The target was an Hpt domain-containing protein from Gemmobacter, possibly just one domain of it: MACAVIALSPREFLREDAGAISEICDRLGPDTAARVLARSIEDLALAVAAIATQVRLHDLADVQWHSRRVQKLALGLGLISLANVAGDLRRSHSDPTAFAAVCARLMRVASRSLVGLSREWVAGR

The starting binder was a nanobody (VHH) of 125 residues: QVQLQESGGGLVQPGGSLRLSCAASGFPPGRWAMGWFRQAPGKEREFVAASISRYDITNYADSVKGRFTISTDNAKNTVYLQMNSLNSGDTAVYYCAATDLVLLDLDRPDWYDYWGQGTQVTVSS

The site lay on helices rich in basic residues, including the target's Arg35, Arg39, Arg68, Arg69 and Lys72, interspersed with nonpolar ones such as Ile24, Leu28, Val36, Trp65 and Leu73. The nanobody met it mostly through CDR3, with further contacts from CDR1 and CDR2. Residues are numbered sequentially along each chain, not by an antibody scheme.

All structures and effects on binding described here were computed, and none was measured. Each design was made from, and compared with, the best one so far, called the baseline.

R54E, in CDR2, scored far above the starting design. The binder's Arg54 had made no lasting contact, whereas Glu54 formed a salt bridge with the target's Arg35, and the binder's Arg31 gained a backbone hydrogen bond to the target's Arg39. Reversing the charge probably helped by replacing an unpaired cation near an arginine-rich surface with a partner for it. This design became the baseline.

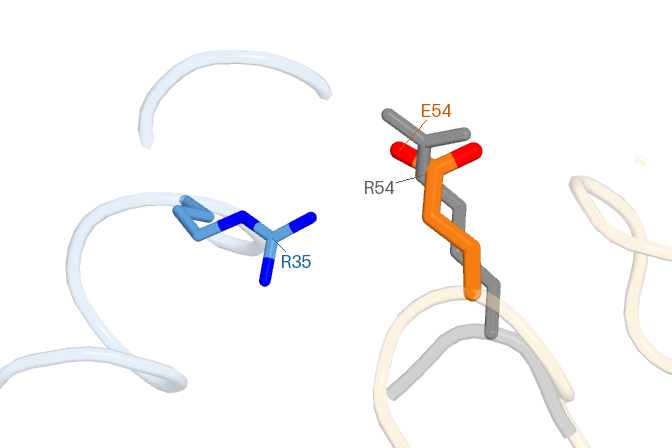
R54E beside the target's Arg35, with the old side chain in gray, the new one in orange and target residues in blue. Only one of the repeated predictions is pictured each time, with dashes for its possible hydrogen bonds; the discussion ignores those that don't recur across predictions.

Y55F in CDR2 and L103G in CDR3 together outperformed the baseline in silico. Tyr55 had rested against the target's Thr32, Arg35 and Val36, while Phe55 lay against Arg35, Val36 and Arg39. Gly103 gave up the leucine's contacts with the target's Ile24, Ser40, Gly76 and Leu77. Nearby, the binder's Val102 gained a backbone hydrogen bond to Ser40, its Leu104 traded Lys72 for Glu23, and its Glu54 switched from Arg35 to Arg39. Glycine may have let the loop settle differently, but neither substitution can be credited separately. Both were carried forward.

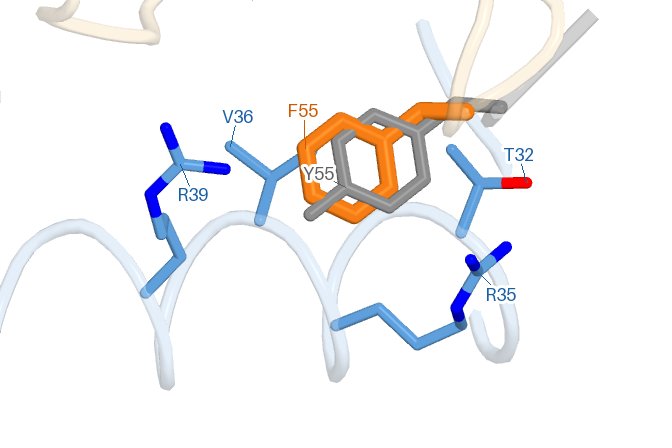
Y55F with the target's Thr32, Arg35, Val36 and Arg39.

Y114G, in CDR3, was predicted to weaken binding. The binder's Tyr114 had leaned on the target's Trp65, and glycine left no side chain to do so. The lost aromatic contact, or a looser base to the loop, could explain the drop. Tyr114 stayed.

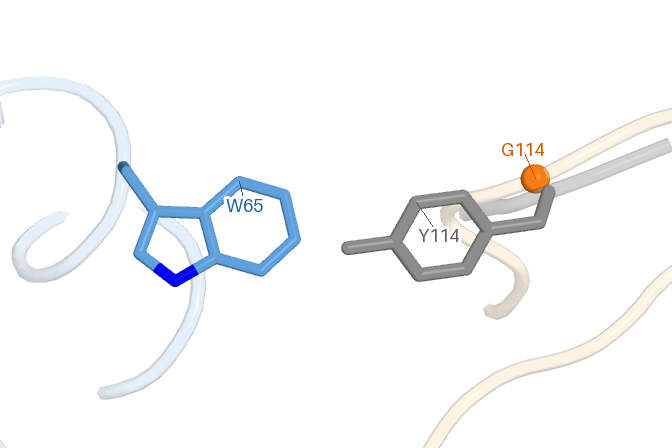
Y114G with the target's Trp65.

The CDR2 pair F55P and I57V scored below the baseline. Pro55 touched the target's Thr32, Arg35 and Val36 but not Arg39, and Val57 kept the isoleucine's contact with Leu28. The binder's Glu54 exchanged its salt bridge to Arg39 for a backbone hydrogen bond, while its Arg31 gained contact with Arg39 and a salt bridge to Asp43. Those gains apparently did not offset smaller side chains and a lost charge pair, and the design was set aside.

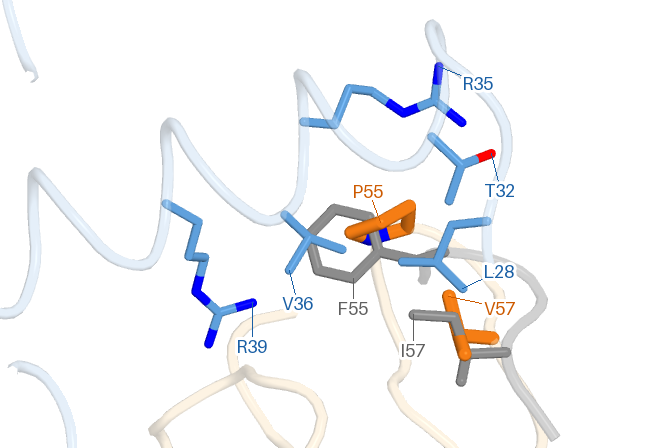
F55P and I57V with the target's Leu28, Thr32, Arg35, Val36 and Arg39.

Combining F55L in CDR2 with L101K in CDR3 underperformed by a wide margin in silico. The complex could not be modelled reliably, so the new contacts were unknown. In the baseline, Phe55 had covered the target's Arg35, Val36 and Arg39, and Leu101 had sat against Arg69, Lys72 and Leu73. A lysine among those positive charges was a plausible culprit, although the loss of the aromatic ring may also have mattered. Neither substitution was kept.

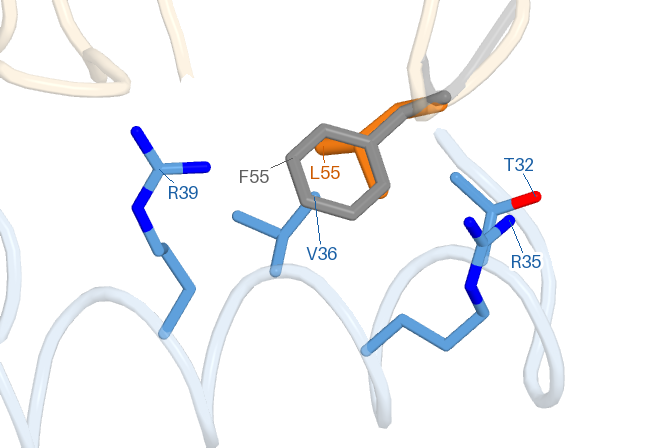
F55L, with the variant laid onto the earlier design's pose, beside the target's Thr32, Arg35, Val36 and Arg39.

R31K, in CDR1, scored about level with the baseline. Arg31 had made a backbone hydrogen bond to the target's Arg39 while holding a like charge close to it. Lys31 only grazed that residue, and the binder's Val102 picked up Val36. Losing the bond and easing the repulsion may have roughly cancelled, and Arg31 remained.

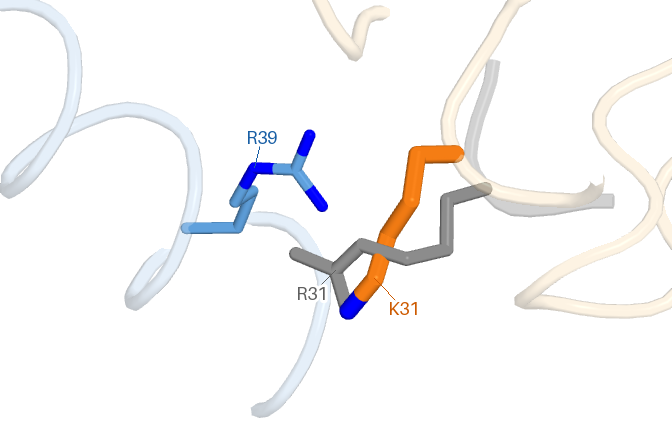
R31K with the target's Arg39.

D105L, in CDR3, was predicted to strengthen binding. Asp105 had found no stable partner, but Leu105 settled against the target's Leu75 and Gly76. A glycine leaves a helix surface open to close approach, and with a leucine beside it, this spot probably suited a nonpolar side chain. Even on a basic target, then, an acid was not the best choice everywhere. This design became the baseline.

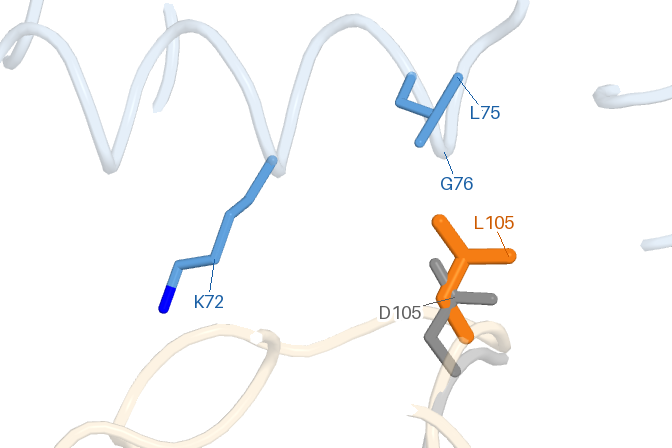
D105L with the target's Lys72, Leu75 and Gly76.

With V102Y and Y114Q, both in CDR3, the design fell far below the baseline's score. Tyr102 kept the valine's contact with the target's Arg39 and its backbone hydrogen bond to Ser40. Gln114 lost what had by then been only a faint contact with Trp65. Elsewhere, the binder's Ile57 gained Thr32, and its Tyr112 lost a backbone hydrogen bond to Arg68. These modest shifts did not readily explain so large a drop or show which substitution caused it. Both were discarded.

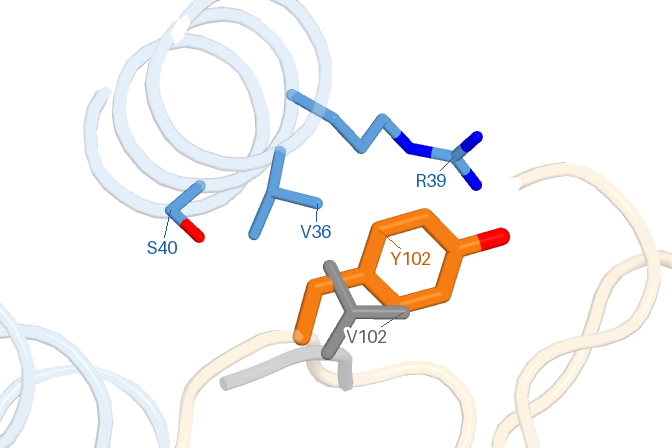
V102Y with the target's Val36, Arg39 and Ser40.

R108P, also in CDR3, was predicted to weaken binding sharply. Arg108 had merely brushed the target's Leu75, and Pro108 made no lasting contact. More tellingly, the binder's Leu105 came away from Leu75 and Gly76. Proline restricts the backbone and has no amide hydrogen, so it may have distorted the loop that positioned Leu105. The baseline kept Arg108.

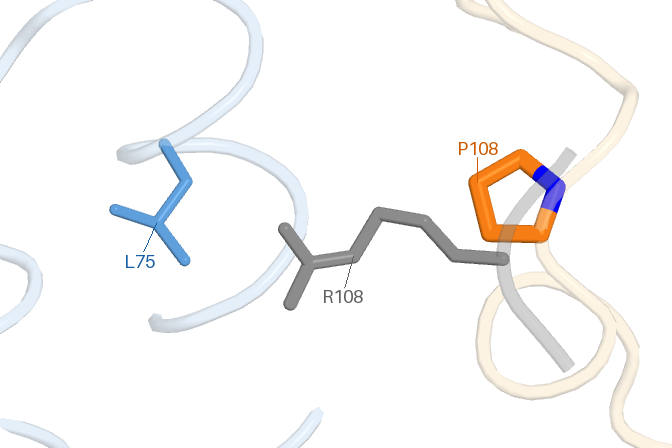
R108P with the target's Leu75.

V102I left the predicted binding essentially unchanged. Like valine, Ile102 in CDR3 touched the target's Arg39 and made a backbone hydrogen bond to Ser40. It also reached Val36, while the binder's Leu104 lost Glu23. The position seemed to accept a slightly larger branched side chain without profiting from it, so Val102 stayed.

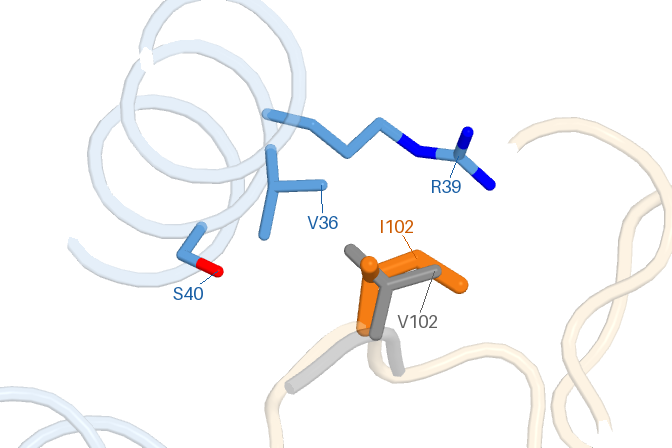
V102I with the target's Val36, Arg39 and Ser40.

L105S underperformed the baseline in silico. Serine did not maintain this CDR3 position's contacts with the target's Leu75 and Gly76, and the binder's Tyr112 lost its backbone hydrogen bond to Arg68. Serine and the original aspartate, both short and polar, each fared worse than leucine, which suggested that the patch rewarded nonpolar reach. Leu105 was retained.

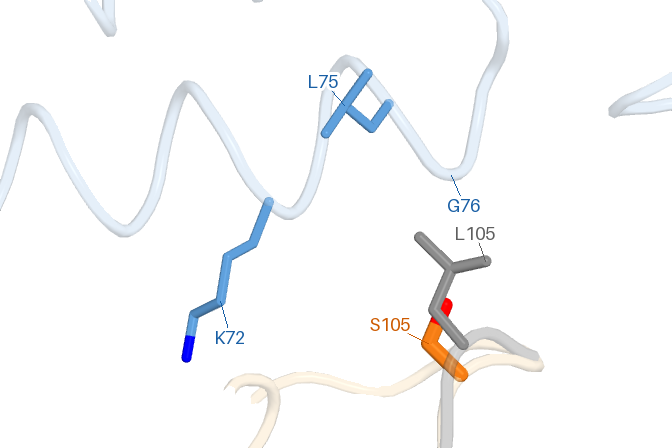
L105S with the target's Lys72, Leu75 and Gly76.

D113W, in CDR3, scored below the baseline. Asp113 had touched the target's Trp65 and formed salt bridges with Arg68 and Lys72. Trp113 spread across all of these and Arg69, but could not pair with their charges. The binder's Asp110 moved from Arg68 to a salt bridge and backbone hydrogen bond with Lys72. Its Leu101 lost Arg69, and its Val102 gained Val36 but lost the bond to Ser40. Broader contact seemed a poor substitute for a well-placed charge, and Asp113 stayed.

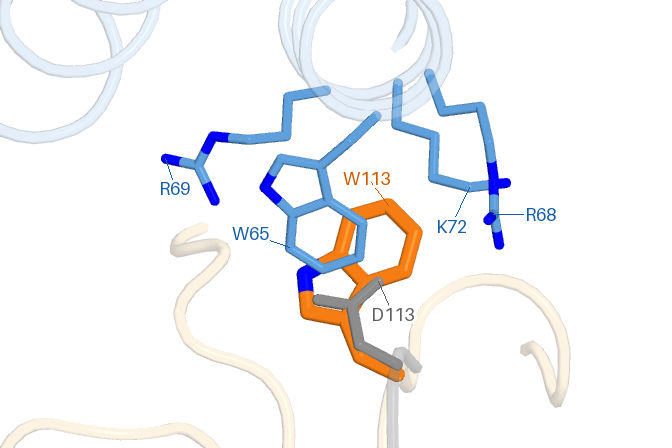
D113W with the target's Trp65, Arg68, Arg69 and Lys72.

For L104Q, in CDR3, the prediction was much weaker binding. Leu104 had nestled among the target's Glu23, Ile24, Arg27 and Leu28, whereas Gln104 touched only Gly76. The binder's Ile57 gained Thr32, and its Tyr112 lost the bond to Arg68. The polar amide was probably ill suited to a surface formed by Ile24, Leu28 and the aliphatic stems of their charged neighbors. The substitution was dropped.

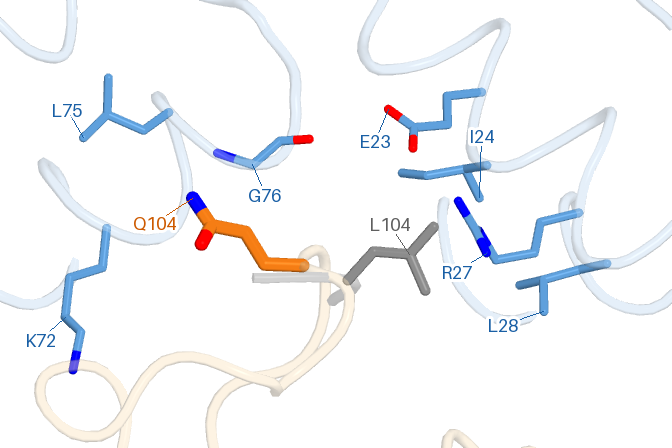
L104Q with the target's Glu23, Ile24, Arg27, Leu28, Lys72, Leu75 and Gly76.

Pairing R31G in CDR1 with D113L in CDR3 scored far below the baseline. Gly31 lost the backbone hydrogen bond to the target's Arg39 and hardly met that residue. Leu113 still touched Trp65 but lacked the salt bridges to Arg68 and Lys72. The binder's Trp111 and Tyr112 lost their backbone hydrogen bonds to Lys72 and Arg68, respectively, and its Leu105 lost Leu75, though Val102 gained Val36. As with D113W, removing the acid was a likely cost, but the glycine's share could not be separated. Neither was adopted.

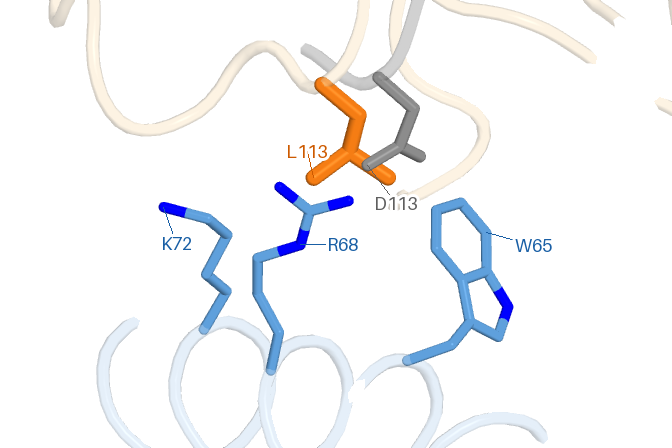
D113L with the target's Trp65, Arg68 and Lys72.

T58L in CDR2 with D100Y in CDR3 heavily underperformed in silico. Leu58 lacked the backbone hydrogen bond that Thr58 had made with the target's Arg27. Tyr100 replaced the aspartate's salt bridge to Arg69 with contacts against Asp43 and Arg69 and a backbone hydrogen bond to Arg39. The binder's Asp113 took up a salt bridge with Arg69, while its Leu105 lost Leu75. Either lost polar interaction, or the added bulk, could have been responsible, and the baseline stood.

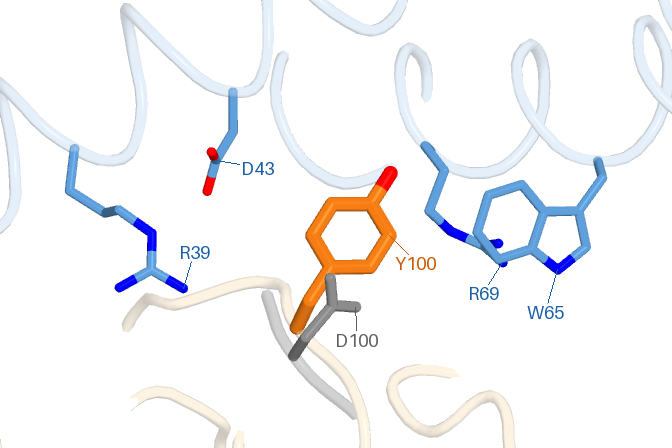
D100Y with the target's Arg39, Asp43, Trp65 and Arg69.

L101F, in CDR3, scored far below the baseline. Leu101 had fitted among the target's Asp43, Arg69, Lys72 and Leu73, but Phe101 kept only Lys72 and Leu73. Although the binder's Asp100 gained close contact with Arg69, its Leu105 lost Leu75 and Gly76, and its Tyr112 lost the bond to Arg68. The rigid ring probably fitted poorly and displaced the loop, so being hydrophobic was not enough here. Leu101 was kept.

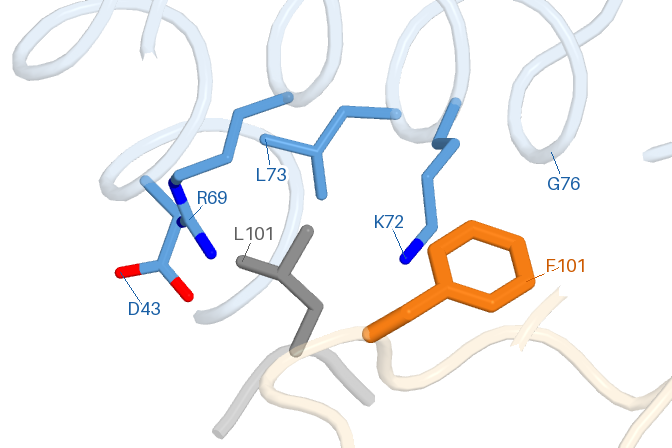
L101F with the target's Asp43, Arg69, Lys72, Leu73 and Gly76.

The best design overall carried R54E, Y55F, L103G and D105L. It scored far above the start, with a confidently modelled interface, and had this sequence: QVQLQESGGGLVQPGGSLRLSCAASGFPPGRWAMGWFRQAPGKEREFVAASISEFDITNYADSVKGRFTISTDNAKNTVYLQMNSLNSGDTAVYYCAATDLVGLLLDRPDWYDYWGQGTQVTVSS

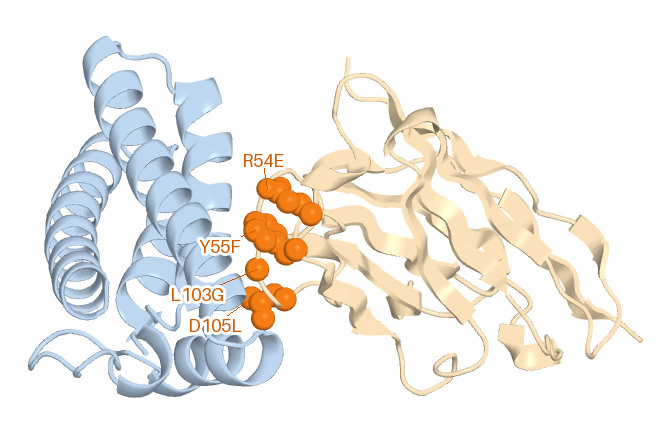
The whole final complex, with the target in pale blue, the binder in pale orange and the side chains that differ from the start as orange spheres.

Against this target, the predictions favored acids placed where they could pair with its basic residues: the binder's Glu54 with Arg35 or Arg39, Asp113 with Arg68 and Lys72, and, less certainly, Asp100 with Arg69. They also favored CDR3 leucines at 101 against Leu73 and its charged neighbors, at 104 against Ile24 and Leu28, and at 105 against Leu75 and Gly76. Phenylalanine at 55 and glycine at 103 were supported only as a pair, and tyrosine at 114 was preferred to glycine. Position 102 accepted valine or isoleucine, and position 31 arginine or lysine.

The predictions argued against arginine at 54, polar replacements for the CDR3 leucines, phenylalanine at 101, nonpolar residues at 113 and proline at 108. Many lower-scoring designs also disturbed the binder's Leu105 or the backbone bond from its Tyr112 to the target's Arg68, so the computed results appeared to favor preserving the shape of CDR3 along with its individual side chains.